Side-chain changes in a minibinder against Pam3 plug gp18

The target is the cyanophage baseplate Pam3 plug gp18 domain-containing protein from Bacillota.

Target sequence: MIDYISIEKNLIPYQFDIQLGGITFTSEINYNGEYDYFTIDLYKGEEVVLLGEKIVYGKPLFTTFLHLPIPPVLIVPLDLADEETRVTYENLNVKVFLYIIGDEPDAIQ

Starting binder sequence: GERERQIHKATVARADALIRLLARIIANLIVRVDALEKAGRKVELKENQKVLRVVQSNKRDFTATAAANKALLQ

Predicted complex (target, then binder):
């Protein structure tokens, strides 16, 4: 089983704490209803790591700006059944999930 | 200046760490795919094969980007 970040779409925008590679980050998820896409902000403590990164199908999050202290894991929006090609309000947390890849082995158990 | 060199050096180091992470993820996925195939677990096999393809593609693209950035340092 591949772990993923569970998103409560009805609560967006909201913040949540997440452990990534043993490091605690704070994330905020937002939704743009005009163009049907999500963004994610990332903080480490009070430090802004990244603001407004668009969640794009098949693209690992937080890897575009290498000068920032990015999380040491891979987070990829995917539909493992291969039915979707975009992240949308309708399919997020239904068919498309933010999979955490490269997490510790105990996440597999 | 010196600050710009330190930021660039840190950027290169983080890119190298990400490439190593991607390589480790790929190696682990290859082992898992082999085990799933031998166990006849067809749904999990298909899912993990897709993850492997996606990570391999992203490692290839990221490695090319990181190589270009490293060349600018030299």
């Amino acid at each position: 089983m591949i772990d993923y970040i569970s998103i409560e779409k009805n609560l967006i925008p909201y913040q949540f704490d997440i452990q990534l590679g043993g490091i605690t980050f704070t994330s905020e998820i937002n939704y743009n209803g005009e163009y049907d896409y999500f963004t994610i902000d990332l903080y480490k403590g009070e430090e802004v790591v990244l603001l407004g990164e668009k969640i794009v199908y098949g693209k690992p999050l937080f890897t575009t700006f290498l000068h920032l202290p990015i999380p040491p894991v891979l987070i990829v929006p995917l539909d493992l059944a291969d039915e979707e090609t975009r992240v949308t309000y309708e399919n997020l947390n239904v068919k498309v999930f933010l999979y955490i890849i490269g997490d510790e082995p105990d996440a597999i158990q | 200046g010196e600050r710009e060199r330190q930021i660039h050096k840190a950027t290169v180091a983080r890119a190298d760490a990400l490439i190593r992470l991607l390589a480790r993820i790929i190696a682990n996925l290859i082992v898992r795919v082999d085990a799933l195939e031998k166990a006849g677990r067809k749904v999990e096999l298909k899912e993990n094969q897709k993850v492997l393809r996606v990570v391999q593609s992203n490692k290839r693209d990221f490695t090319a980007t990181a190589a270009a950035n490293k060349a600018l340092l030299q």

All structures and outcomes described here are computed predictions, and none has been checked by experiment.

Step 1. R41K is predicted to be strongly deleterious. R41 lies in the loop between the binder's two helices and has no steady contact with the target, yet with lysine there the binder can no longer be placed on the target with confidence. The positive charge is retained, and the contacts do not explain so large an effect. The starting sequence remains the working design.

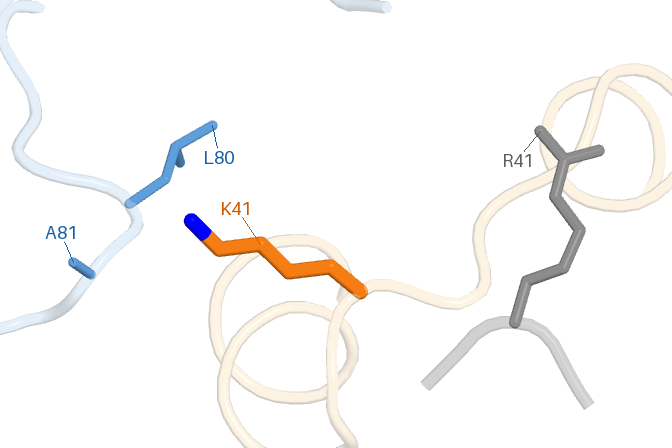
R41K, overlaid on the earlier pose near target L80 and A81, with the old side chain gray, the new one orange and target residues blue. Here and below, any dashes link polar atoms that lie close in one sampled model; only those that persist from model to model count as bonds in the text.

Step 2. With K50V, in helix 2, the design is predicted to bind far worse. The lysine forms a salt bridge with target D82, hydrogen bonds to target Y57 and the backbone of D79, and lies against L80 and D82. Valine is short, uncharged and unable to make these polar links, which probably explains why the variant has no reliable bound arrangement. K50 stays.

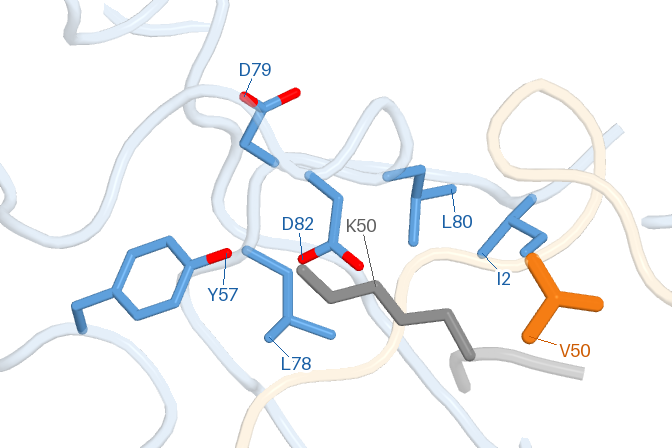
K50V, overlaid on the earlier pose among target Y57, D79, L80 and D82.

Step 3. The double change L21W/R60K is predicted to be beneficial. In helix 1, L21 rests on target P72 and V73, whereas the larger tryptophan covers V73, L74 and G102. Position 60, in helix 2, has no lasting contact with either side chain. The binder shifts, bringing its I7 and A10 onto target H67 while its L18 leaves target T63 and its L22 draws away from target L74. The gain cannot be assigned to either change alone, and both enter the working design.

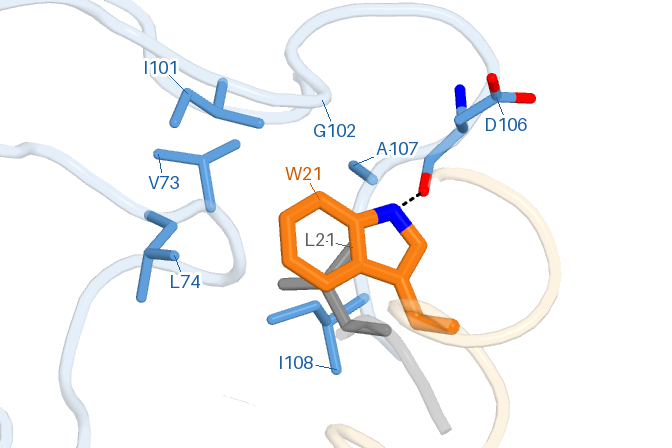
L21W, with target residues including V73, L74, I101 and G102.

Step 4. The W21L/V51I variant is expected to be a weaker binder. Leucine at position 21 meets only target P72, giving up the tryptophan's contacts with V73, L74 and G102. In helix 2, V51 touches target L80, and isoleucine extends this to I2 and I101. The pose moves, and binder A10 and V54 lose target H67 and V76, respectively. This step cannot apportion the loss between the changes, and neither is kept.

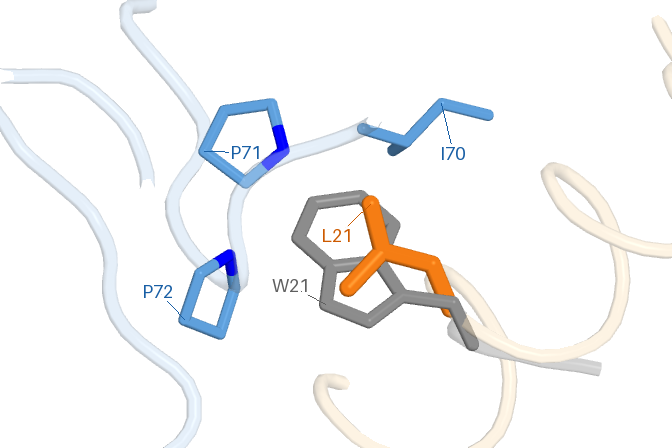
W21L beside target I70, P71 and P72, with the old binder overlaid on the new pose.

Step 5. V51I on its own is predicted to be deleterious. Isoleucine again adds target I2 and I101 to the contact with L80, but the binder shifts, and its I7, A10 and T11 part from target H67 and L66. The extra methyl group may act as a wedge, improving local packing at the expense of the start of helix 1. It could also account for the loss in step 4. V51 is retained.

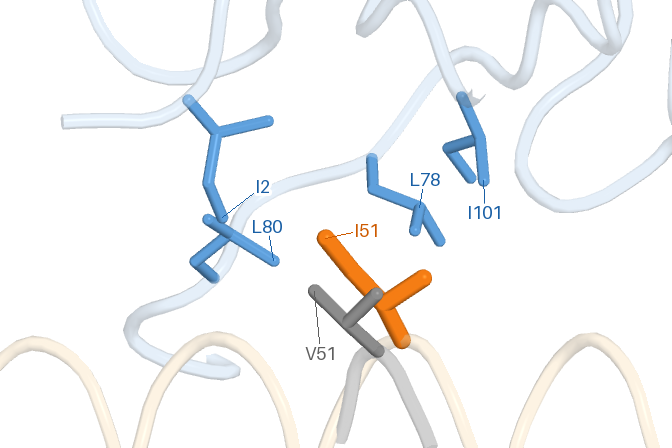
V51I among target I2, L78, L80 and I101.

Step 6. R24N/K46T is predicted to make binding much worse. Beforehand, R24 in helix 1 only grazes target D106, and K46 in helix 2 only grazes target A81; afterwards, no dependable complex emerges. Removing two positive charges may weaken attraction to this acidic target, but such slight contacts do not establish a cause or single out either change. Both are discarded.

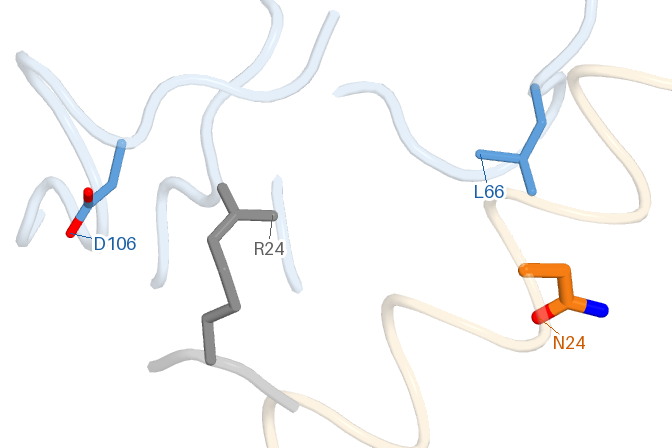
R24N, overlaid on the earlier pose, with target L66 and D106.

Step 7. L22S, in helix 1, is expected to give a stronger binder. Leucine and serine alike only brush target L74, so the notable differences lie elsewhere. Binder R14 gains hydrogen bonds to the target backbone at F62, F65 and I70, while helix 2 gives up some packing, including that against target L80 and V76. A smaller residue at position 22 may let helix 1 settle where the arginine can reach these backbone groups. S22 joins the working design.

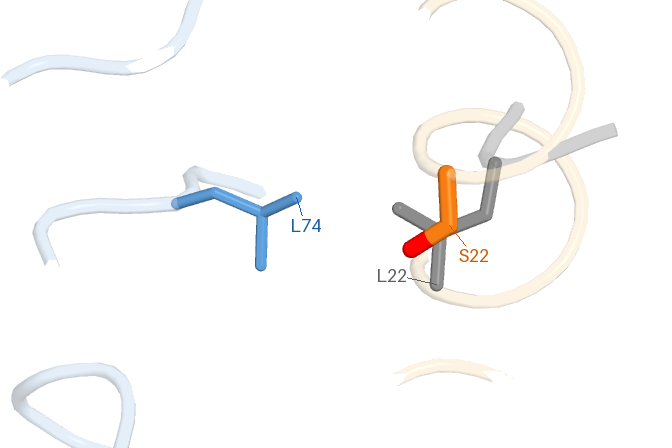
L22S next to target L74.

Step 8. A15I/R41I is predicted to be highly deleterious. A15, in helix 1, lies just within reach of target L66, and loop residue R41 now rests against target I108. With both replaced, the binder's position on the target becomes uncertain. A bulky, branched residue may crowd position 15, or the loop may depend on its arginine; the paired changes leave this open. The working design is unchanged.

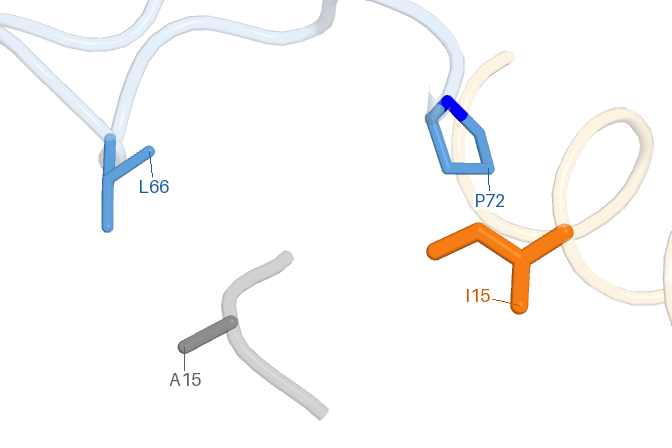
A15I, overlaid on the earlier pose near target L66 and P72.

Step 9. A10R is predicted to be neutral. Alanine at this helix 1 position sits against target H67, and arginine does the same without finding a new partner. Its added length and charge appear to be tolerated but unused, and the working design keeps A10.

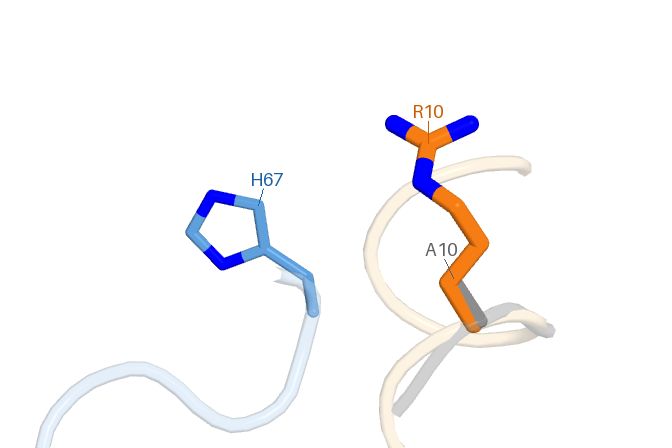
A10R beside target H67.

Step 10. The R41Q variant is predicted to bind worse. Glutamine does not maintain the loop's contact with target I108. Farther away, binder T11 loses target L66, and binder R14 loses its hydrogen bonds to the backbone of target F62 and F65. Together with step 1, this suggests that arginine helps set the binder's shape or placement, since it matters even where it has no steady target contact. R41 stays.

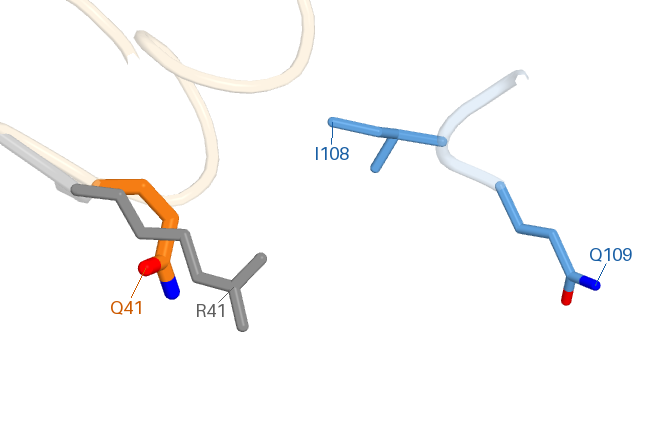
R41Q near target I108 and Q109.

Step 11. V12I is expected to leave binding essentially unchanged. Neither valine nor isoleucine at this helix 1 site makes sustained contact with the target, which fits the lack of effect from so conservative an exchange. The change is not carried forward.

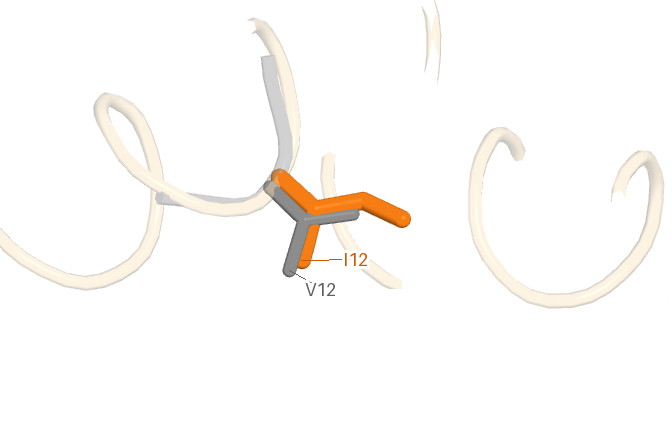
V12I, with no target residue close enough to be drawn.

Step 12. With T11F/R24K, both in helix 1, the design is expected to be a much weaker binder. Phenylalanine keeps the threonine's contact with target L66 and adds H67. However, R24 by now lies against target D103 and forms a salt bridge with it, and lysine preserves neither interaction. Binder W21 also loses target P72 and V73, and binder R14 loses its bond to the backbone of target F65. The broken salt bridge is a plausible cause, but so is displacement by the aromatic ring. Neither change is adopted.

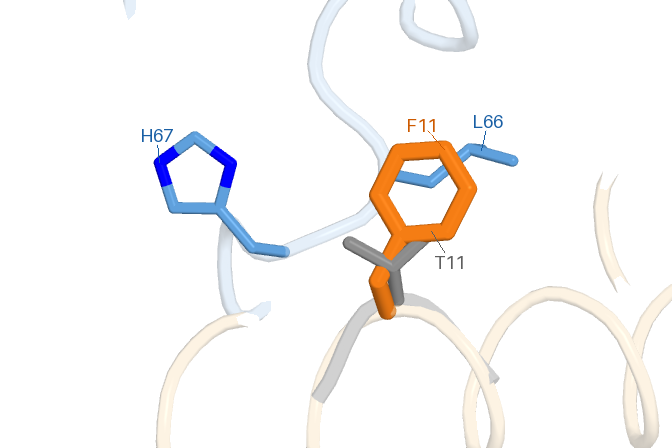
T11F beside target L66 and H67.

Step 13. R14L is predicted to be severely deleterious. From helix 1, the arginine donates hydrogen bonds to the backbone of target F62, F65 and I70 and lies along L66 and I70. Leucine retains only the nonpolar contact with L66. This target loop evidently offers carbonyl oxygens that a guanidinium group can bridge and a hydrocarbon cannot, so R14 is kept.

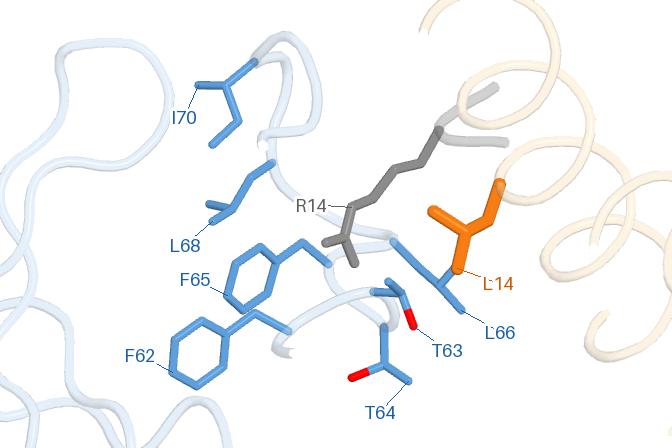
R14L at the target loop containing F62, F65, L66 and I70.

Step 14. After I25L, the design is predicted to bind far worse. I25, in helix 1, fits against target L74, I101, G102 and D103, whereas leucine merely skims I101 and G102. Binder W21 picks up those same residues, but binder R14 loses its bonds to the backbone of target F62 and F65. Because the two side chains are isomers, shape is the likely cause: branching close to the main chain seems to suit this patch. I25 remains.

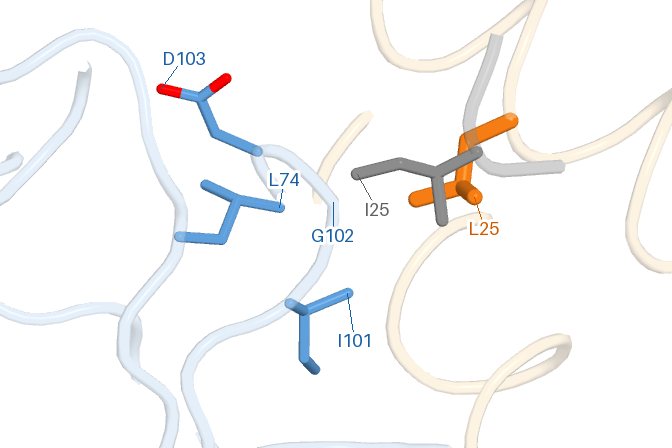
I25L among target L74, I101, G102 and D103.

Step 15. R14N is predicted to be deleterious. Asparagine still touches target L66, and it replaces the arginine's backbone hydrogen bonds with others to target L66 and L68. Binder T11 loses target L66, and binder A17 and L18 lose target P72. The penalty is smaller than with leucine, suggesting that hydrogen bonding recovers part of the arginine's role, while reach or charge supplies the rest. The working design retains R14.

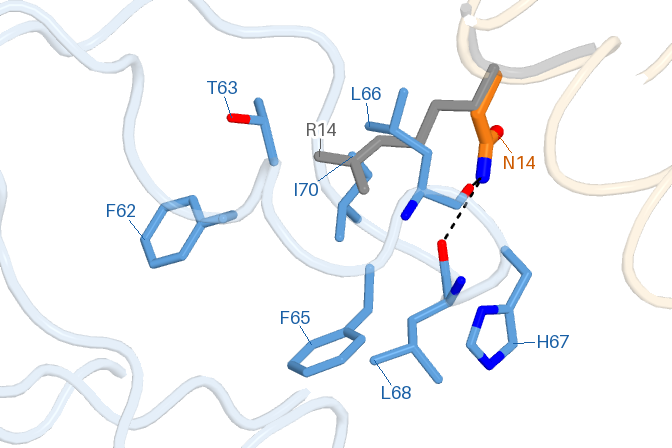
R14N, with target residues including F62, F65, L66, L68 and I70.

Step 16. W21L is predicted to be beneficial. Tryptophan here contacts target P72, V73, L74 and D103, and leucine keeps only V73 and D103. Elsewhere, binder R32 gains target I108 and binder F62 gains target P60, although binder R14 loses its bond to the backbone of target F65. The smaller side chain may let the helices seat better. The same reversion in step 4 came with V51I and without S22, so its value may depend on the surrounding sequence. The change is kept.

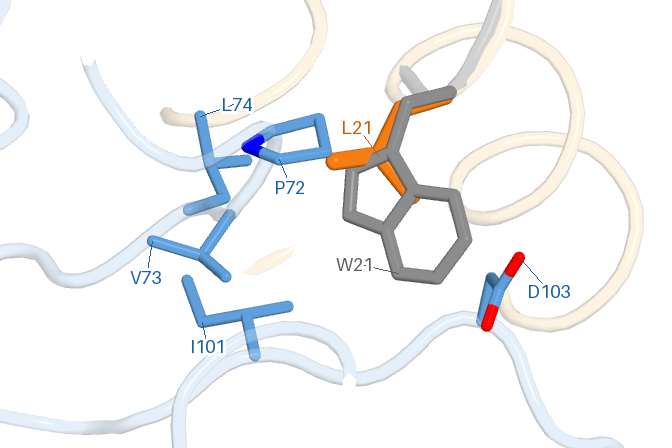
W21L among target P72, V73, L74, I101 and D103.

The design from step 16 is the best overall and is predicted to bind far better than the starting design. With position 21 back to leucine, it differs from the start only by L22S/R60K.

Final binder sequence: GERERQIHKATVARADALIRLSARIIANLIVRVDALEKAGRKVELKENQKVLRVVQSNKKDFTATAAANKALLQ

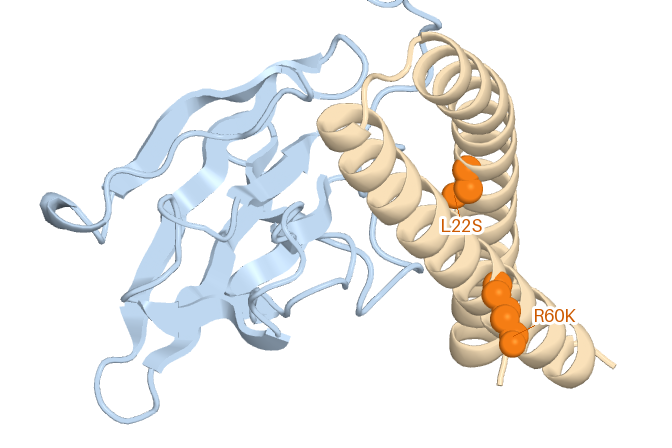
The final complex, with the target pale blue, the binder pale orange and the side chains changed by L22S/R60K as orange spheres.

The predictions favor a binder that combines closely fitted nonpolar packing with long, positively charged side chains. On helix 1, they favor arginine at position 14 to hydrogen bond with the target's loop backbone; its partners vary between models and are H67 and L68 in the final complex. Position 25 is best served by isoleucine, against target L74 and I101 to D103, with leucine at 21 and a small serine at 22 nearby. Binder R24 and R32 pair with target D103 and D106, although neither is tested alone. On helix 2, the favored residues are lysine at 50, for target Y57 and D82, and valine at 51, against target I101. Binder V54, V55, N58 and F62 complete that face but are never varied. In the connecting loop, arginine is preferred at 41.

The predictions argue against nonpolar replacements at binder positions 14 and 50, and against assuming that similar residues are interchangeable, since I25L, V51I and R41K are all unfavorable. The changes tried at positions 10 and 12 make little difference, and the separate contribution of K60 is unknown. Overall, the models appear to favor side chains that let both helices sit well on the target over those that merely add local contacts.